Interviewer: The target is a peptidase C14 caspase domain-containing protein from Planktothrix agardhii.

Its sequence is: MTRNTRRHFLKFASSALATLGINQFLFRQKAEQAGKVLAQSTPRKLALLVGINQYASSPLEGCINDIDLQRYLLIHRFGFNPKNIYILPQTEATRTGILTAFEEHLIKQAKPGDIVVYHYSGHGSRIFDPDPIITGLGDRQGLNGTFVPINSKLPTGYPEVGGVVQDIMGHTLFLLMSALKTENVTVVLDSCFSGGATREVRVRSREGGENILVSSDEKNYQQQWLSRLNLSPERAIRLT

The starting minibinder is: MKRRITIIDLLEDYVKITFYEYDDDDDDVEIIEFKLTDEQLKKIAKLLGISGGEARIVVVLLLLYLPI

The predicted pose of the binder on its target:
Amino acid sequence: MTRNTRRHFLKFASSALATLGINQFLFRQKAEQAGKVLAQSTPRKLALLVGINQYASSPLEGCINDIDLQRYLLIHRFGFNPKNIYILPQTEATRTGILTAFEEHLIKQAKPGDIVVYHYSGHGSRIFDPDPIITGLGDRQGLNGTFVPINSKLPTGYPEVGGVVQDIMGHTLFLLMSALKTENVTVVLDSCFSGGATREVRVRSREGGENILVSSDEKNYQQQWLSRLNLSPERAIRLT
Amino acid sequence: MKRRITIIDLLEDYVKITFYEYDDDDDDVEIIEFKLTDEQLKKIAKLLGISGGEARIVVVLLLLYLPI
Repeated sequence: MTRNTRRHFLKFASSALATLGINQFLFRQKAEQAGKVLAQSTPRKLALLVGINQYASSPLEGCINDIDLQRYLLIHRFGFNPKNIYILPQTEATRTGILTAFEEHLIKQAKPGDIVVYHYSGHGSRIFDPDPIITGLGDRQGLNGTFVPINSKLPTGYPEVGGVVQDIMGHTLFLLMSALKTENVTVVLDSCFSGGATREVRVRSREGGENILVSSDEKNYQQQWLSRLNLSPERAIRLT
Repeated sequence: MKRRITIIDLLEDYVKITFYEYDDDDDDVEIIEFKLTDEQLKKIAKLLGISGGEARIVVVLLLLYLPI
């Protein structure tokens, strides 16, 4: 695709957006800004890509293809060095594996002026946090959005038996993003479908609810990052 | 530090794209959010000449990655 063809695609997309009730000028302006950032000629562009298909009880299709496509675009369209794109193997994509990879490959590495991309494709869920550190973030039923690592399993005997899961909460991701030492972050989350237009990856929702609880390890991890970042309550939730 | 964060959420019946702009030292944040339904994404994909079941994520990525 040439530069002129890319500009024509953006013009056509802007025209289609007008039928949607979206402020097409503002969307185009923000999308152009984000794209310019990703396309900058900078010394460092970093990515962490996580795709999980092989869940024991509810395997998916397409999540590995998602991150393969993302890697292709990052290298060939945006000039990422393949050595700076870390793909976390799905067998290592446990709760600790994902969190450690984010710390080691993004937080510890990123510097001002760098470009950071994080991509997660896998199951998403909604779980209960009975004692939230960051209040006001749950949905109308008090449930919180999560990502489901490969080691996060429903309790034996669910739905009759509830319990703790090894999910990573959305707030945890927002704290991790605040820890990045760069201005420029793009995040792609493909995790919560119960039906819809992307049928080949469509059922990515894992059962959740009020009897499925956040782990103490997750809560402790949030507390540690709140302490390290020294964020006021207002600043801790500004990305939600 | 002045932050520019883009979050692209592929959710059950729509794609949500959120742009955050803020200064680390300020409590305020500019948040601009767009919701694109599957129908809207199909219209955009058709205009861009993109076909198949991959159109949703490819259109979103191209819209964000194509202003060059």

All structures and changes in binding here are computed predictions, not measurements. What happens with binder Leu10 to Val and Leu48 to Tyr?

Designer: The pair is predicted to be neutral, so the starting design remains our reference. In the binder's first strand, Val10 keeps the backbone hydrogen bond to target Leu189 and adds one to Cys192. In its first helix, Tyr48 reaches target Phe12, where leucine has no steady partner. Binder Ile7, however, loses target Met177.

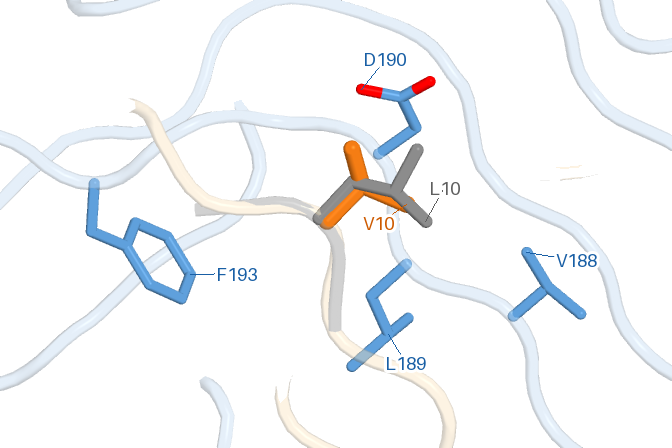
Binder Leu10 to Val, with the old side chain gray, the new one orange, and target Val188, Leu189, Asp190 and Phe193 blue. These views use one predicted model apiece and draw its polar contacts as dashes; the text counts only contacts that most of the models share.

Interviewer: What about binder Arg3 to Leu with Arg4 to Val?

Designer: That design is predicted to bind much more weakly. Arg3, in the first strand, hydrogen-bonds to the backbone of target Ser178 and Leu180, which a leucine side chain cannot do. Val4 preserves the backbone pairing with target Glu183 and Val185. I suspect the loss of Arg3, though neither edit is isolated.

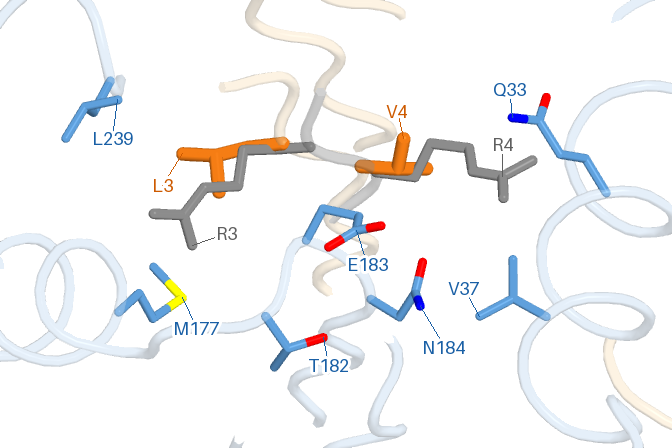
Binder Arg3 to Leu and Arg4 to Val, near target Met177, Thr182, Glu183 and Asn184.

Interviewer: And binder Ile31 to Trp with Asp38 to Tyr?

Designer: Predicted binding is about the same. Ile31 in the third strand only grazes target Arg238, as Asp38 in the first helix does target Gly196. Neither aromatic replacement finds a lasting partner, so the added bulk seems to go unused.

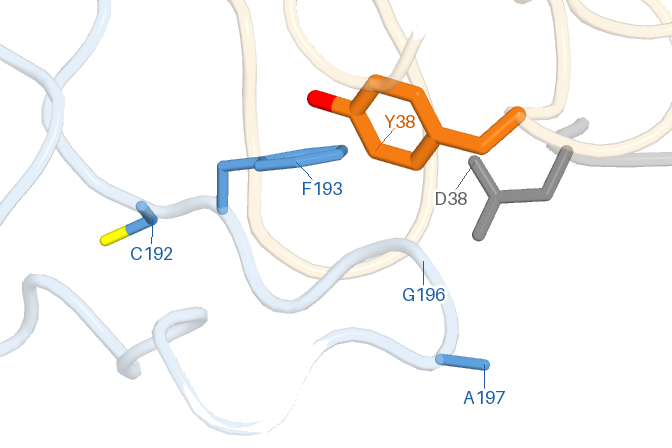
Binder Asp38 to Tyr, with target Cys192, Phe193, Gly196 and Ala197.

Interviewer: How does binder Lys42 to Glu fare?

Designer: It is predicted to be neutral. Neither side chain at this first-helix position steadily contacts the target, which probably explains why reversing the charge matters so little.

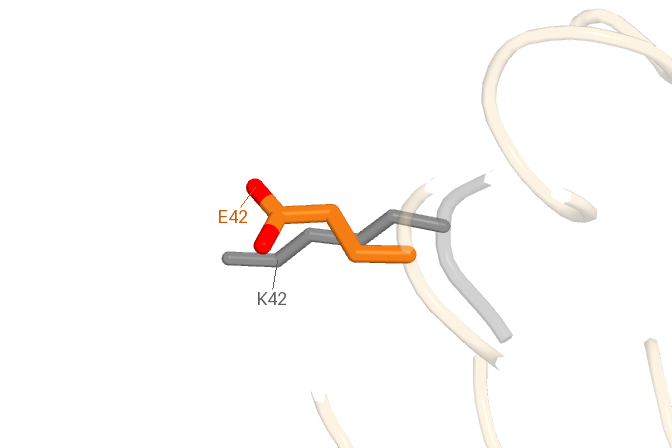
Binder Lys42 to Glu, with no target residue close enough to be drawn.

Interviewer: What does binder Phe19 to Tyr do?

Designer: By the model, the design is about as likely to bind as the reference. Phe19, in the second strand, lies against target Phe27, Lys30 and Ala31, and tyrosine keeps only Lys30. New contacts elsewhere, including binder Leu64 with target Leu38, may compensate.

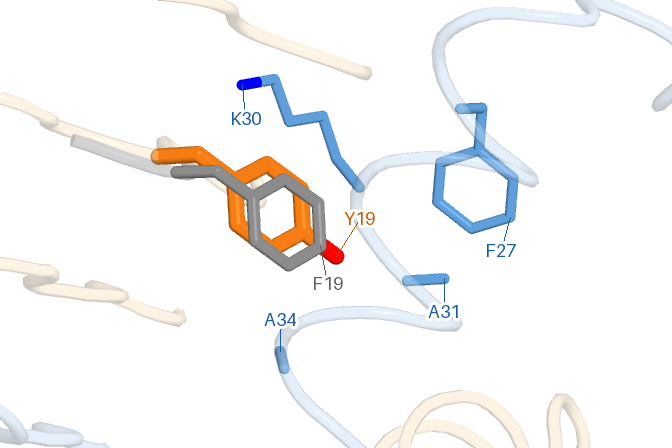
Binder Phe19 to Tyr, beside target Phe27, Lys30, Ala31 and Ala34.

Interviewer: And binder Leu48 to Ile?

Designer: This is an equally good predicted binder, roughly speaking. Isoleucine gains a contact with target Phe9, much as tyrosine here reaches target Phe12. Touching these aromatic residues from position 48 apparently adds little.

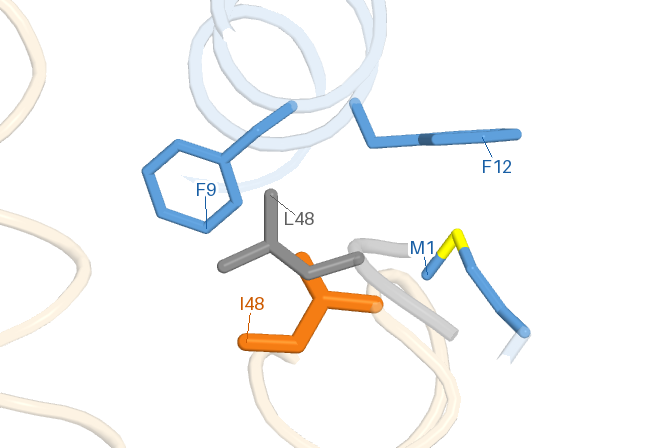
Binder Leu48 to Ile, with target Met1, Phe9 and Phe12.

Interviewer: What comes of binder Leu36 to Asp?

Designer: It makes a far poorer predicted binder. Leu36, in the third strand, rests against target Leu20, which aspartate hardly reaches. The likely cost is exchanging hydrophobic packing for a charge beside a nonpolar side chain. Farther away, salt bridges from binder Glu21 to target Lys30 and from binder Asp27 to target Arg235 also disappear.

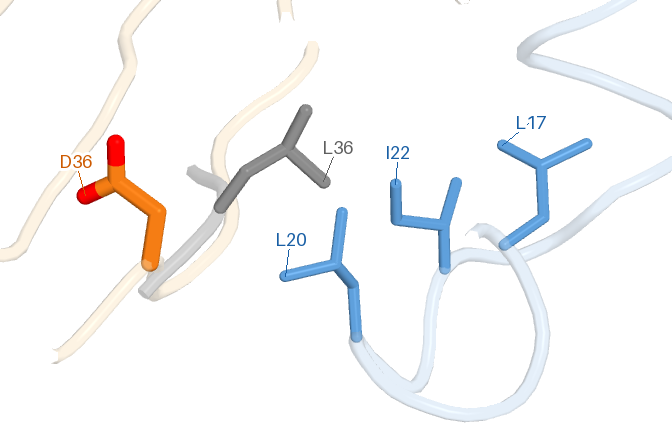
Binder Leu36 to Asp, near target Leu17, Leu20 and Ile22.

Interviewer: How about binder Ile7 to Val?

Designer: Predicted binding hardly changes. Ile7, in the first strand, meets target Phe174 and Met177, while the shorter valine only brushes target Val187 and Leu189. Both are branched hydrophobic residues that suit a strand, which may be enough here.

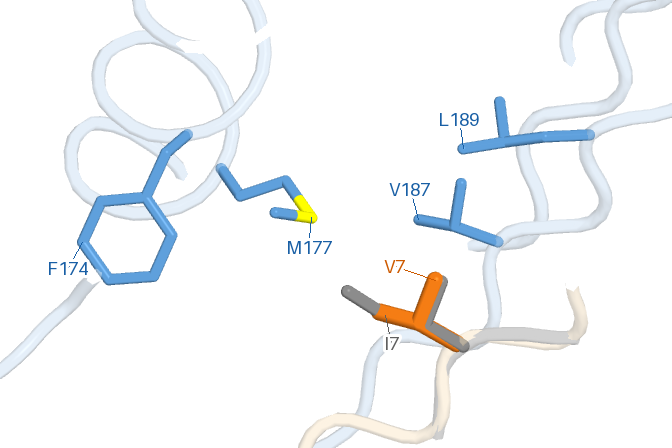
Binder Ile7 to Val, among target Phe174, Met177, Val187 and Leu189.

Interviewer: What happens with binder Ile68 to Ala?

Designer: The edit is predicted to be neutral and is not kept. At the binder's C-terminus, isoleucine skims target Arg77 and Phe78, whereas alanine skims target Arg6 and Lys36. With such light contact, there seems little to lose in this setting.

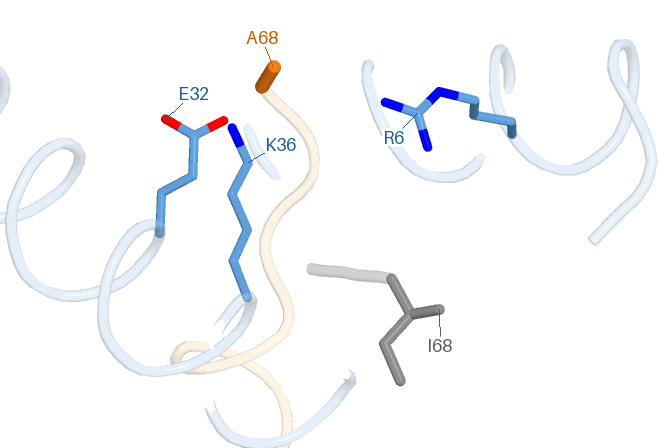
Binder Ile68 to Ala, with the old binder laid onto the new pose near target Arg6, Glu32 and Lys36.

Interviewer: And binder Ile8 to Phe?

Designer: The design is predicted to bind about as tightly as the reference. Phenylalanine retains the backbone hydrogen bonds to target Val187 and Leu189 and the contact with Val188, and it also reaches target Thr186. A larger hydrophobic residue seems acceptable while the strand pairing holds.

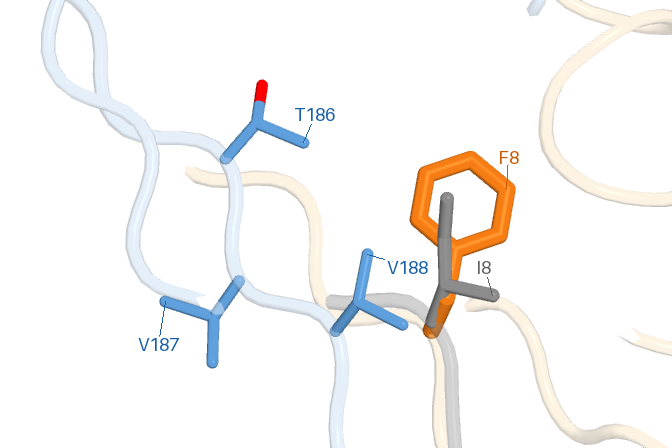
Binder Ile8 to Phe, alongside target Thr186, Val187 and Val188.

Interviewer: What about binder Glu54 to His with Ile57 to Val?

Designer: Together they are predicted to be neutral. Glu54, in a loop, has no steady partner, while histidine touches target Gly62, Asn65 and Leu69 and hydrogen-bonds to Asp66. In the binder's second helix, Val57 gives up isoleucine's faint contacts with target Leu69, His119 and Asp190. The edits might offset each other, but the contacts don't settle that.

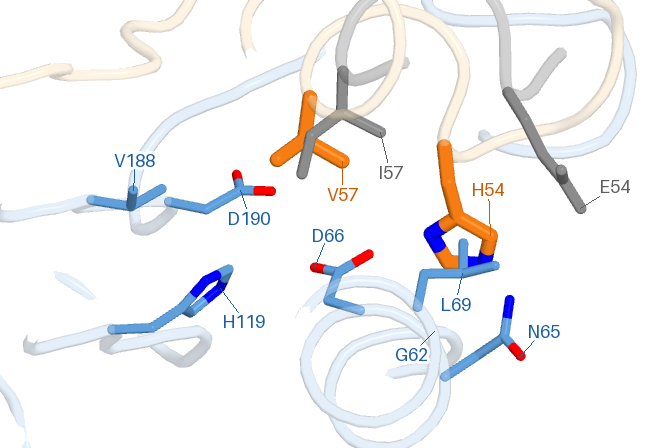
Binder Glu54 to His and Ile57 to Val, with target Gly62, Asn65, Asp66, Leu69, His119 and Asp190.

Interviewer: How do binder Arg4 to Phe and Asp24 to Ser fare?

Designer: The design is less likely to bind, by the model. Phe4 keeps its backbone pairing and adds a contact with target Gln33. Ser24, however, lacks the hydrogen bonds that Asp24's backbone makes with target Arg235 and Arg238, and binder Asp26 and Asp27 lose their links to those arginines too. Loosening this acidic loop from a basic patch is a plausible cause, although binder Arg3 also loses its bond to target Ser178, and either edit could be responsible.

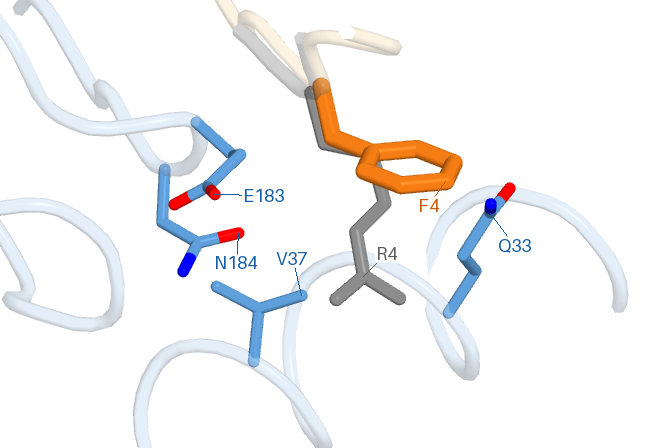
Binder Arg4 to Phe, near target Gln33, Val37, Glu183 and Asn184.

Interviewer: And binder Ile8 to Lys with Asp9 to Gly?

Designer: These are predicted to be strongly deleterious. Lys8 touches target Leu189 but loses isoleucine's backbone pairing and its contact with target Val188. Gly9 now bonds to the backbone of Leu189, which Asp9 simply rests against. The pose shifts, and binder Arg3 pairs with target Glu183 and Val185, previously Arg4's partners. The strand seems to slip by a residue, perhaps because lysine suits the nonpolar site poorly and glycine adds flexibility.

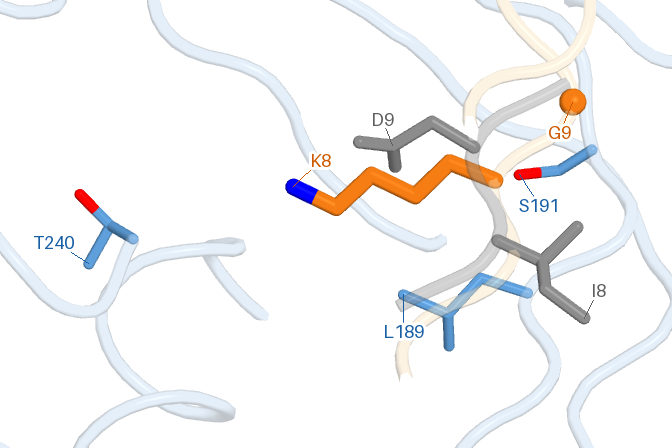
Binder Ile8 to Lys and Asp9 to Gly, with the old binder laid onto the new pose near target Leu189, Ser191 and Thr240.

Interviewer: What does binder Ile32 to Asn do?

Designer: It leaves predicted binding much the same, and the reference is still the starting design. Ile32, in the third strand, contacts target Leu26 and Lys30, while asparagine keeps only Lys30. A neutral polar group may be tolerated because its neighbor is a lysine.

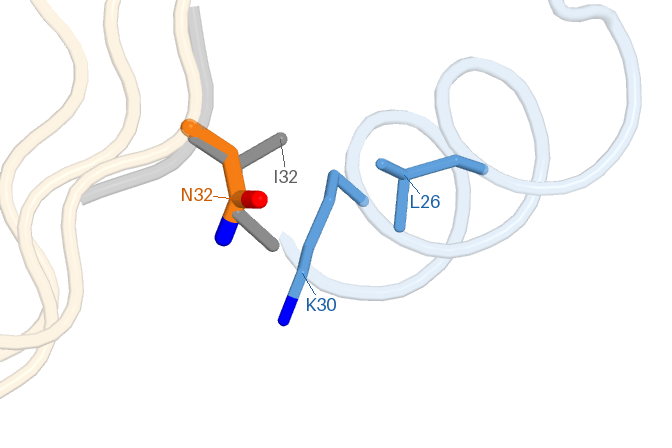
Binder Ile32 to Asn, beside target Leu26 and Lys30.

Interviewer: How about binder Val58 to Leu with Pro67 to Leu?

Designer: This design is predicted to bind more tightly and becomes the reference. Both edits lie in the second helix. Val58 only grazes target Leu69, whereas the longer leucine settles against target Leu73. Position 67 trades proline's contact with target Glu32 for a hydrophobic one with target Leu17, and leucine also supplies the backbone NH that proline lacks in a helix. Nearby, binder Ile57, Tyr65 and Ile68 gain target Val188, Arg77 and Gly35, respectively. I infer a better-seated helix, without crediting either edit alone.

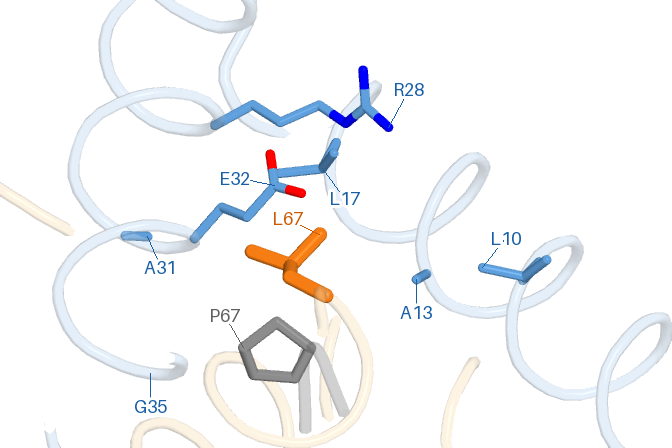
Binder Pro67 to Leu, among target Leu10, Ala13, Leu17, Ala31 and Glu32.

Interviewer: On that reference, what happens with binder Ile17 to Trp and Asp27 to His?

Designer: The result is a much poorer predicted binder, so neither is kept. In the second strand, tryptophan retains isoleucine's contact with target Phe27 and adds Ala31. His27 loses aspartate's salt bridge to target Arg235 and only brushes target Arg238, Leu239 and Thr240. The pose shifts, and the salt bridge from binder Glu21 to target Lys30 breaks. Tryptophan's bulk, the lost negative charge, or both could account for it.

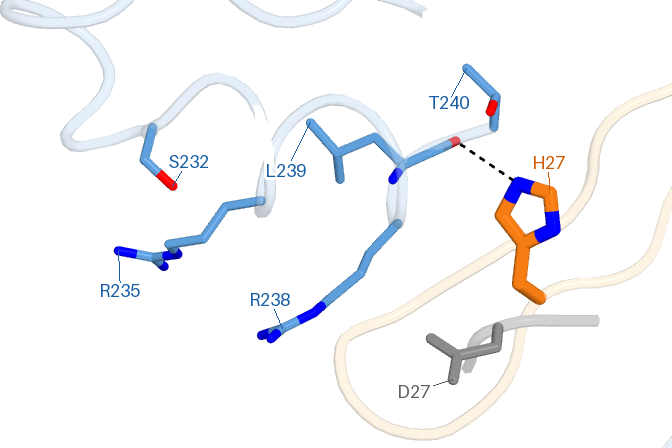
Binder Asp27 to His, with target Arg235, Arg238, Leu239 and Thr240.

Interviewer: And binder Ile68 to Ala, now alongside Leu58 and Leu67?

Designer: Here it is predicted to be beneficial, and it is carried forward. Alanine lies against target Gly35 and Lys36 just as isoleucine does, so the local contacts don't explain the gain. Elsewhere, binder Leu11, Val29 and Leu62 pick up target Cys192, Leu239 and Arg77, respectively. Since the same edit is predicted to be neutral in the starting design, its value seems to depend on the altered helix.

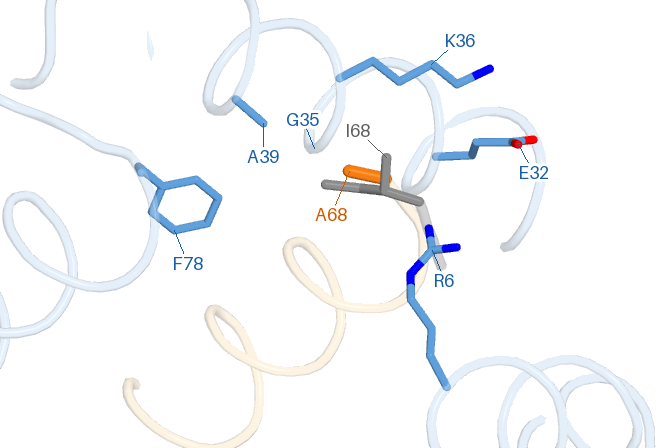
Binder Ile68 to Ala, near target Glu32, Gly35, Lys36 and Ala39.

Interviewer: Which design is best overall?

Designer: The one combining Val58 to Leu, Pro67 to Leu and Ile68 to Ala. It is a far better predicted binder than the start, with a confidently modelled interface.

Its sequence is: MKRRITIIDLLEDYVKITFYEYDDDDDDVEIIEFKLTDEQLKKIAKLLGISGGEARILVVLLLLYLLA

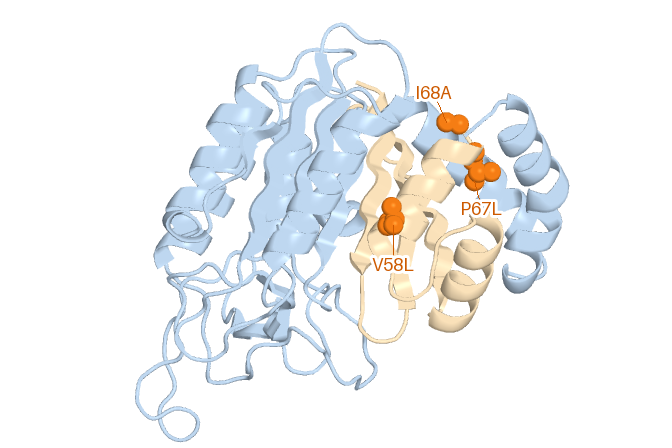
The whole final complex, with the target pale blue, the binder pale orange, and side chains that differ from the start as orange spheres.

Interviewer: So what does this target want from a binder?

Designer: The predictions favor a first strand whose positions 4, 6, 8 and 10 pair in register with the target backbone from Glu183 to Leu189. They favor a hydrophobic residue at binder position 8 and probably arginine at 3, bonding to the target backbone around Ser178.

Against the target's helices, they favor hydrophobic side chains, notably binder Leu36 on target Leu20. In the second helix, they favor the leucine pair at 58 and 67, which in the best design meet target Leu69 and Leu73, and Ala31 and Glu32, respectively. With that pair present, a small alanine suits binder position 68. They also appear to favor an acidic binder loop, including Asp24 and Asp27, facing target Arg235 and Arg238.

The clearest thing to avoid is aspartate at binder position 36. Paired edits also warn against removing the first strand's arginines or the loop's aspartates, placing lysine and glycine at 8 and 9, and possibly putting tryptophan at 17. Extra contacts alone, as at 48 or 54, need not improve predicted binding.